Editing a nanobody against an alphaproteobacterial nitrogen fixation-related protein

Target, a nitrogen fixation-related protein from Alphaproteobacteria (possibly a single domain): MTGASFRIAVASQNFRTITPHAGKTRRWLVFDCEEDSGAIVPADRLDLPRGMAIHDWGDRADPHPLFEMDAVIVASCGAGFLRRLGRHGVRVAVAATPDPEAEVANFLASGAMQTPFEVYLADTMARAAANHAH

Starting nanobody, numbered sequentially like the target: QVQLAETGGGLVQPGGARTLSCAASESISDFIVMGWYRQAPGKPRELVAEIASEIGPDYGDSLKGRFTISRDNAANTVNLQMNNLAPEDTALYYCNAVRPRRRGGTKYWGQGTQVTVSS

Nothing here is measured experimentally; structures and binding effects alike are computational predictions.

1. Does I55Y/R103W make the nanobody a better predicted binder? Result: No, a worse one. In the starting design, I55 in CDR2 rests against target L121, while R103 in CDR3 forms a salt bridge with target D70. The variant cannot be placed reliably. Losing that charge pair is a plausible cause, but neither edit is tested alone. The start remains the incumbent, the best design so far.

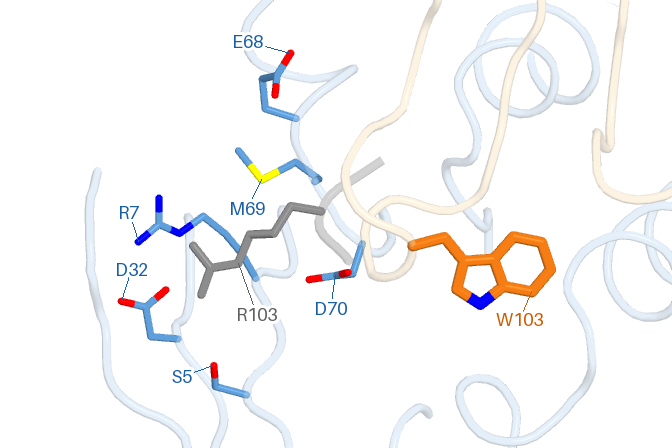
R103W overlaid on the earlier pose near target R7 and D70, with the old side chain gray, the new one orange and target residues blue. Only one of the repeated predictions is pictured each time, with dashes for its possible hydrogen bonds; only those that persist from model to model count as bonds in the text.

2. Is I32K/R103N predicted to weaken or strengthen the nanobody's grip? Result: Weaken it, greatly. The incumbent's I32, in CDR1, lies against target F117 and E118, and the variant yields no dependable complex. Lysine would bring charge beside an aromatic ring, and neutral asparagine cannot keep the salt bridge to target D70. Either could be responsible.

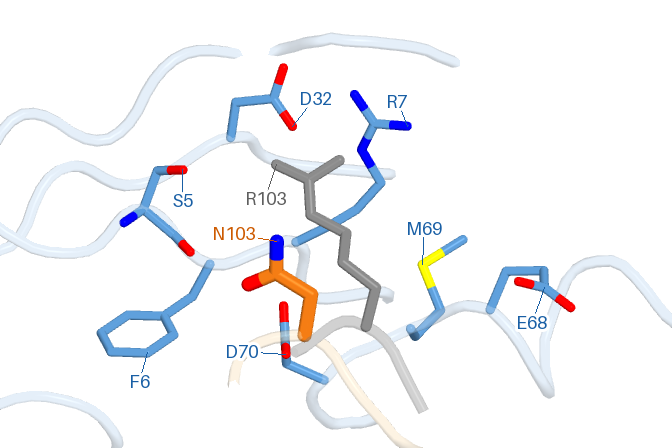
R103N overlaid on the earlier pose, near target R7, E68 and D70.

3. Does the D58Y variant show higher predicted affinity than the incumbent? Result: Yes, higher. In CDR2, D58 forms a salt bridge with target R83; tyrosine makes a hydrogen bond instead and still lies against the arginine, perhaps offering it a broader surface. Elsewhere, binder Y37 gains hydrogen bonds to target R87 and the D59 backbone, binder R102 meets target F6, and binder D61 no longer sits near the like-charged target D59. D58Y is carried forward.

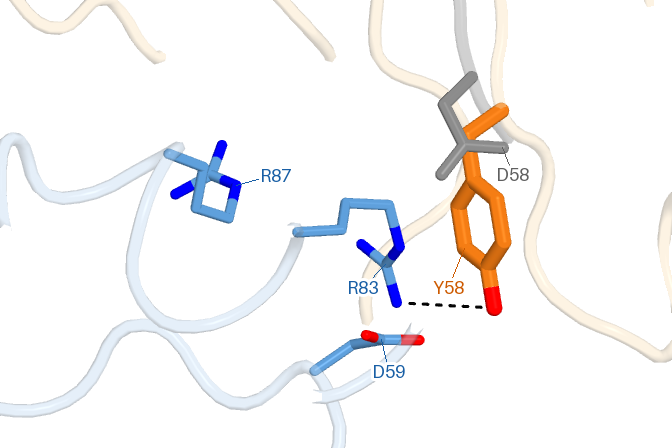
D58Y with target D59, R83 and R87.

4. Can the V98Y variant out-bind the incumbent in the model? Result: No, it falls far short. V98 in CDR3 sits against target H88, and with tyrosine there the binding arrangement is uncertain. The large ring may not fit where a compact valine does.

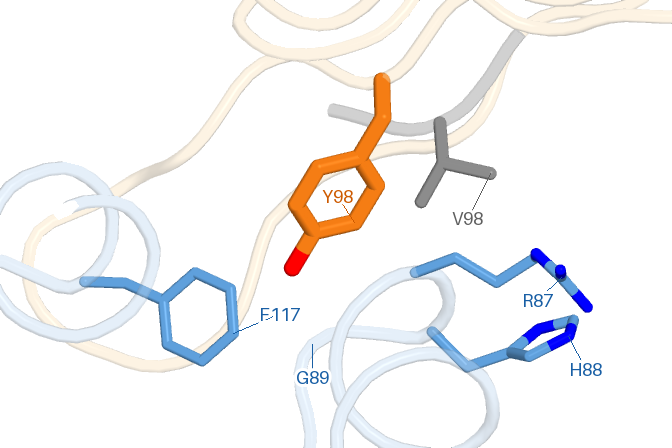
V98Y with target R87, H88, G89 and F117.

5. Does V98A make the nanobody a better predicted binder? Result: No, a far worse one, again without a trustworthy pose. Alanine lacks the branches that valine presents to target H88. Since both enlarging and shrinking this residue hurt, the position seems to need a close fit, whether for the contact itself or to support the loop.

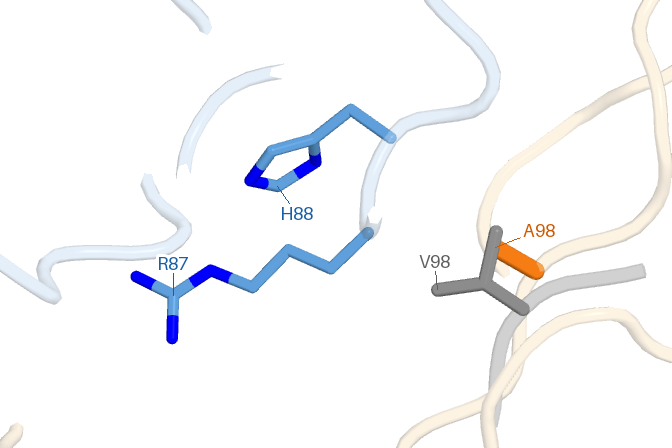
V98A with target R87 and H88.

6. Does E50W weaken or strengthen the modelled grip? Result: Weakens it sharply. E50 in CDR2 forms salt bridges with target R83 and R87, which lie about a helical turn apart. The variant has no reliable placement, probably because a bulky, neutral ring cannot balance this concentration of positive charge.

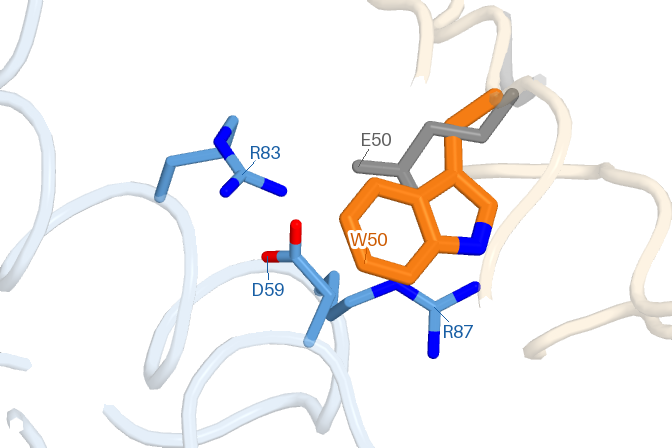
E50W overlaid on the earlier pose, beside target R83 and R87.

7. Does the I55D/Y58Q variant show enhanced computed affinity over the incumbent? Result: No, greatly diminished. Aspartate puts a charge where binder I55 meets the nonpolar target L121, and glutamine removes the ring lying against target R83. Both changes could cost packing, but no convincing complex emerges and their effects cannot be separated.

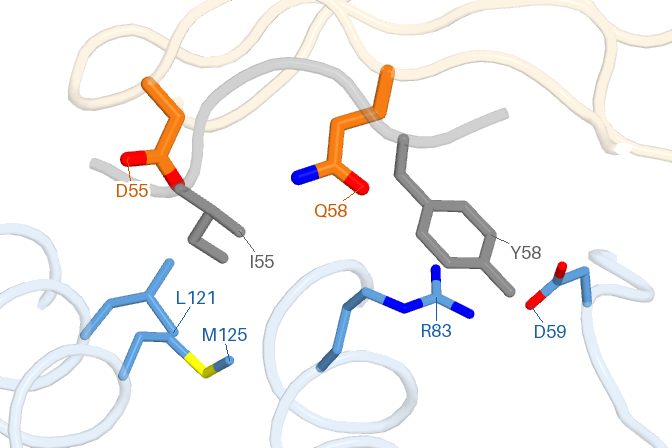
I55D/Y58Q with target D59, R83, L121 and M125.

8. Can the N96Y variant be expected to out-bind the incumbent? Result: Yes, it can. At the base of CDR3, N96 hydrogen-bonds to target R87, and tyrosine does the same. The contacts therefore do not explain the gain, although the larger side chain may fill space or steady the loop. N96Y joins D58Y in the incumbent.

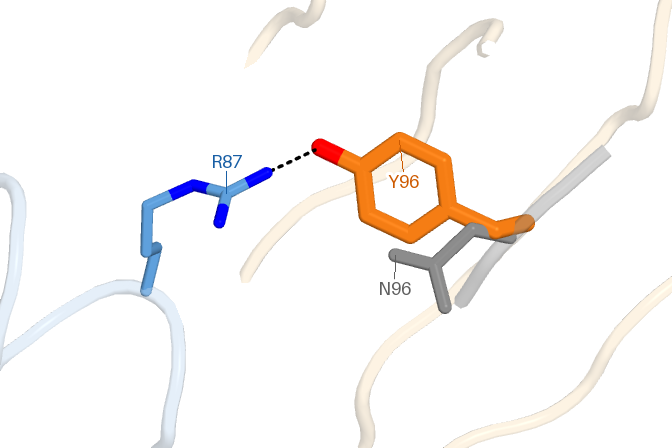
N96Y with target R87.

9. Does I32V/E50K improve predicted binding? Result: No, it makes it far worse, and the pose becomes uncertain. Valine trims the side chain touching target F117, while lysine reverses the charge facing target R83 and R87. Repulsion is the likelier cause, given the outcome of E50W, but I32V may contribute.

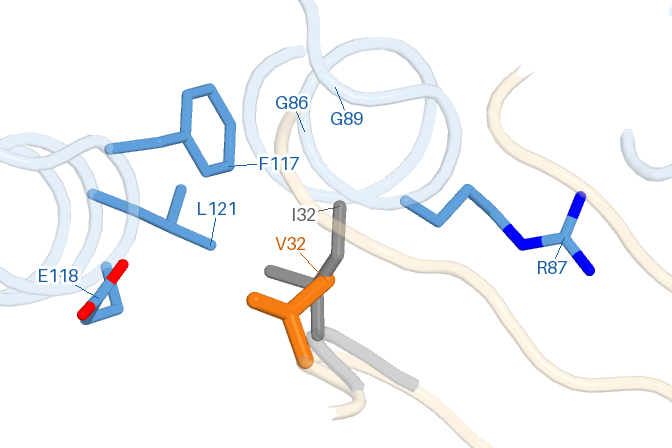
I32V overlaid on the earlier pose, near target R87, F117 and E118.

10. Does S53R weaken or strengthen the computed grip? Result: Neither, it is essentially unchanged. S53 in CDR2 has no consistent target partner, and arginine only grazes target E118. Opposite charges apparently gain little from so glancing an encounter. The incumbent keeps serine.

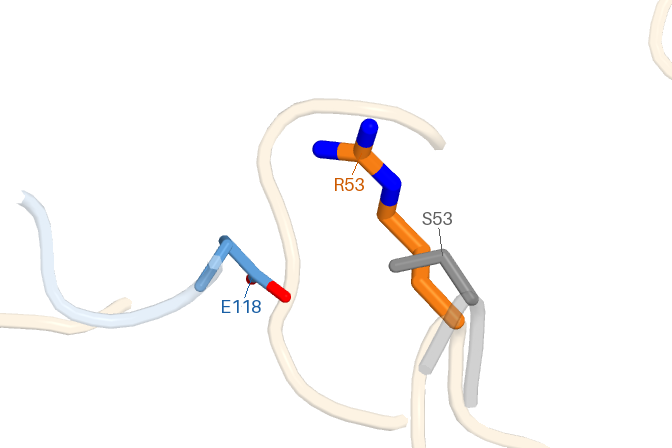
S53R with target E118.

11. Does the P100K/K107Q variant show enhanced predicted affinity over the incumbent? Result: Yes, enhanced. Both edits lie in CDR3. K100 retains proline's contact with target F117 and also reaches target G89, hydrogen-bonding to its backbone. Position 107 exchanges contact with target H88 for packing against target A61 and a hydrogen bond to that residue's backbone. Binder R103 adds contacts with target S5, E68 and M69, although binder V33 leaves target R87 and binder R102 leaves target F6 and D70. The new bonds to the target backbone may explain the gain, but neither edit can be credited alone. Both are kept.

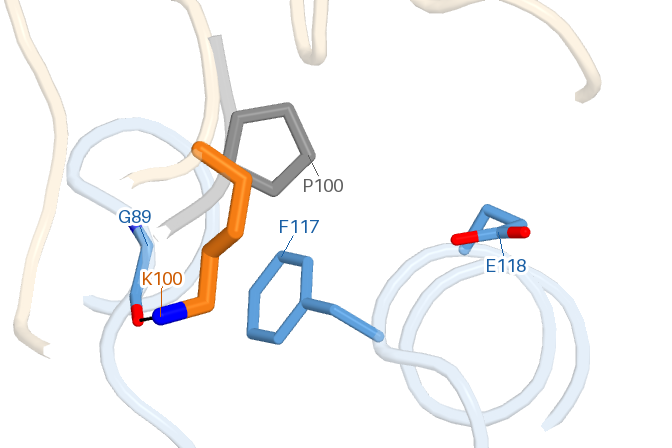
P100K with target G89, F117 and E118.

12. Can the E50L variant out-bind the incumbent in the prediction? Result: No, it falls far short. Leucine is close to glutamate in size but cannot form its salt bridges with target R83 and R87, and no credible complex results. Together with the tryptophan and lysine variants, this suggests that binder position 50 needs its negative charge.

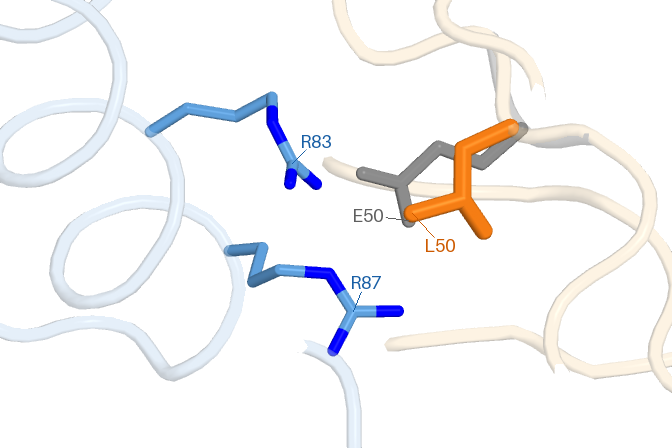
E50L overlaid on the earlier pose, beside target R83 and R87.

13. Does I32M make the nanobody a better binder in the model? Result: No, a much worse one. The incumbent's I32 nestles against target R87 and F117. Methionine keeps F117 but trades R87 for target H88, G89 and E118, while binder K100 ends up near the like-charged target R91. Compact, branched isoleucine may seat the loops better than a flexible chain that reaches farther.

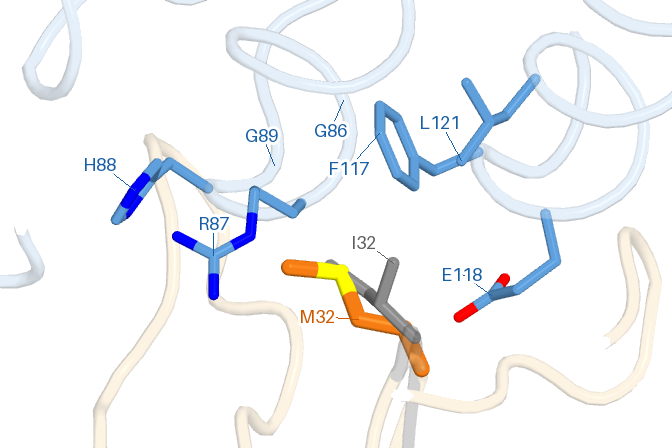
I32M with target R87, H88, G89, F117 and E118.

14. Is I55Q expected to weaken or strengthen the grip? Result: Neither, it stays about the same. Binder I55 now lies against target M125, and glutamine preserves that contact. The site appears to tolerate a neutral polar side chain, whose methylene groups can still pack. The edit is not kept.

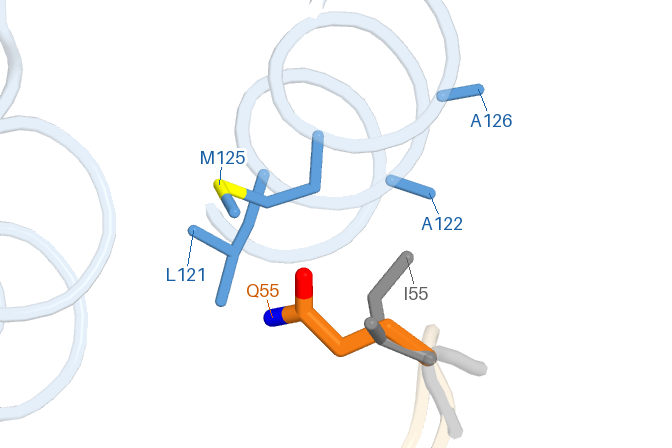
I55Q with target L121, A122, M125 and A126.

15. Does the R103Y variant show higher modelled affinity than the incumbent? Result: No, far lower. Binder R103 runs along target R7, E68 and M69, pairs with target D70 and hydrogen-bonds to the target S5 backbone. Tyrosine instead touches target A4, F6, D70 and M113, making neither polar link. Binder K100 and R102 also lose their hydrogen bonds to the target backbone. Arginine seems to anchor the loop, despite the nearby positive charge of target R7.

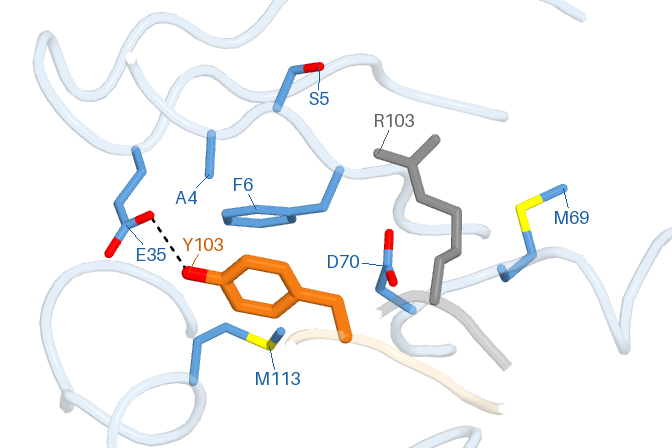
R103Y with target A4, F6, D70 and M113.

16. Can the G104R variant be expected to out-bind the incumbent? Result: No, it trails by a wide margin. G104 in CDR3 only brushes target F67, M69, H88 and G89. Arginine gains a salt bridge to target E68, but binder R101 loses its own bridge to that residue. Binder K100 also stops packing against target G89, and binder R102 loses its bond to target S5. Glycine's small size or flexibility probably lets its neighbours settle into place.

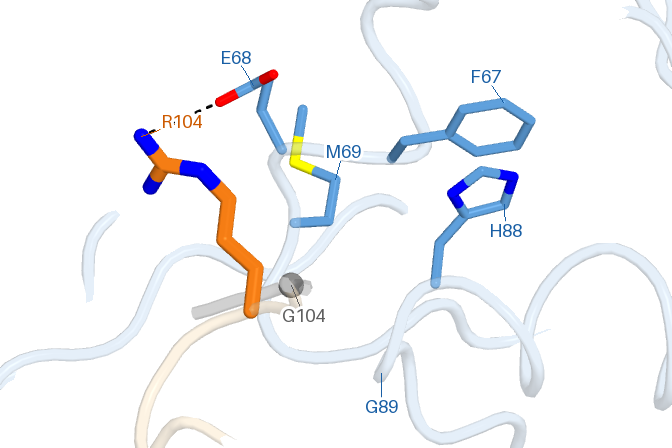
G104R with target F67, E68, M69, H88 and G89.

17. Does K100I/R103W make the nanobody a better predicted binder? Result: No, a far worse one. Isoleucine gives up lysine's contacts with target G89 and F117 and scarcely reaches target E118. Tryptophan lies against target F6 and M113, without arginine's bonds to target S5 and D70. Nonpolar packing seems a poor substitute for these polar links, though the loss cannot be assigned to either edit.

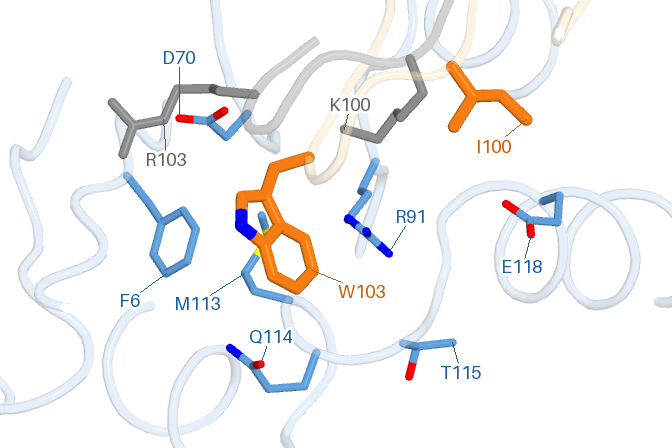
K100I/R103W near target F6, D70, M113 and E118, with the old binder overlaid on the new pose.

The best design is variant 11, which carries D58Y/N96Y/P100K/K107Q. It is predicted to bind far better than the start, and its interface is modelled with confidence.

Final sequence: QVQLAETGGGLVQPGGARTLSCAASESISDFIVMGWYRQAPGKPRELVAEIASEIGPYYGDSLKGRFTISRDNAANTVNLQMNNLAPEDTALYYCYAVRKRRRGGTQYWGQGTQVTVSS

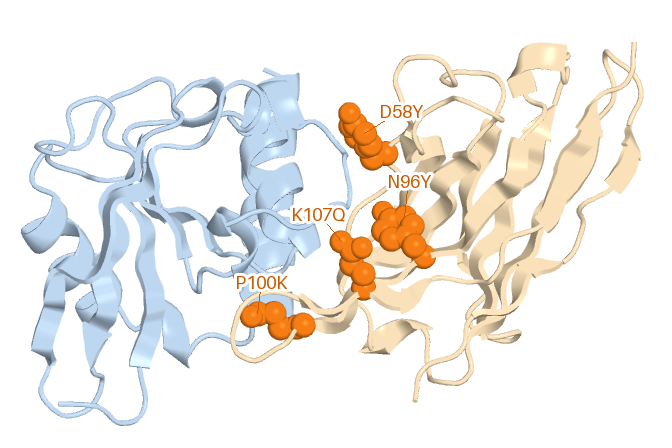
The final complex, with the target pale blue, the binder pale orange and side chains that differ from the start as orange spheres.

Against this target, the predictions favor a binder that surrounds the helical arginines R83 and R87. An acid at binder position 50 pairs with both, and tyrosines at 37 and 58 add hydrogen bonds. Tyrosine is also preferred to asparagine at 96, for reasons the contacts leave open. Nearby, branched nonpolar side chains suit binder positions 32 and 98, with isoleucine and valine the best of those tried.

In CDR3, the predictions favor long polar side chains that reach the target's acids and backbone. Binder R103 pairs with target D70 and binder R101 with target E68, while binder K100 and Q107, favored as a pair, bond to the backbone of target G89 and A61. Binder position 104 is best left as glycine, whereas 53 and 55 allow some variation.

The predictions argue against removing the charge at binder position 50 or 103, resizing 98, or reshaping 32, and against adding a contact at the expense of those the neighbouring residues already make.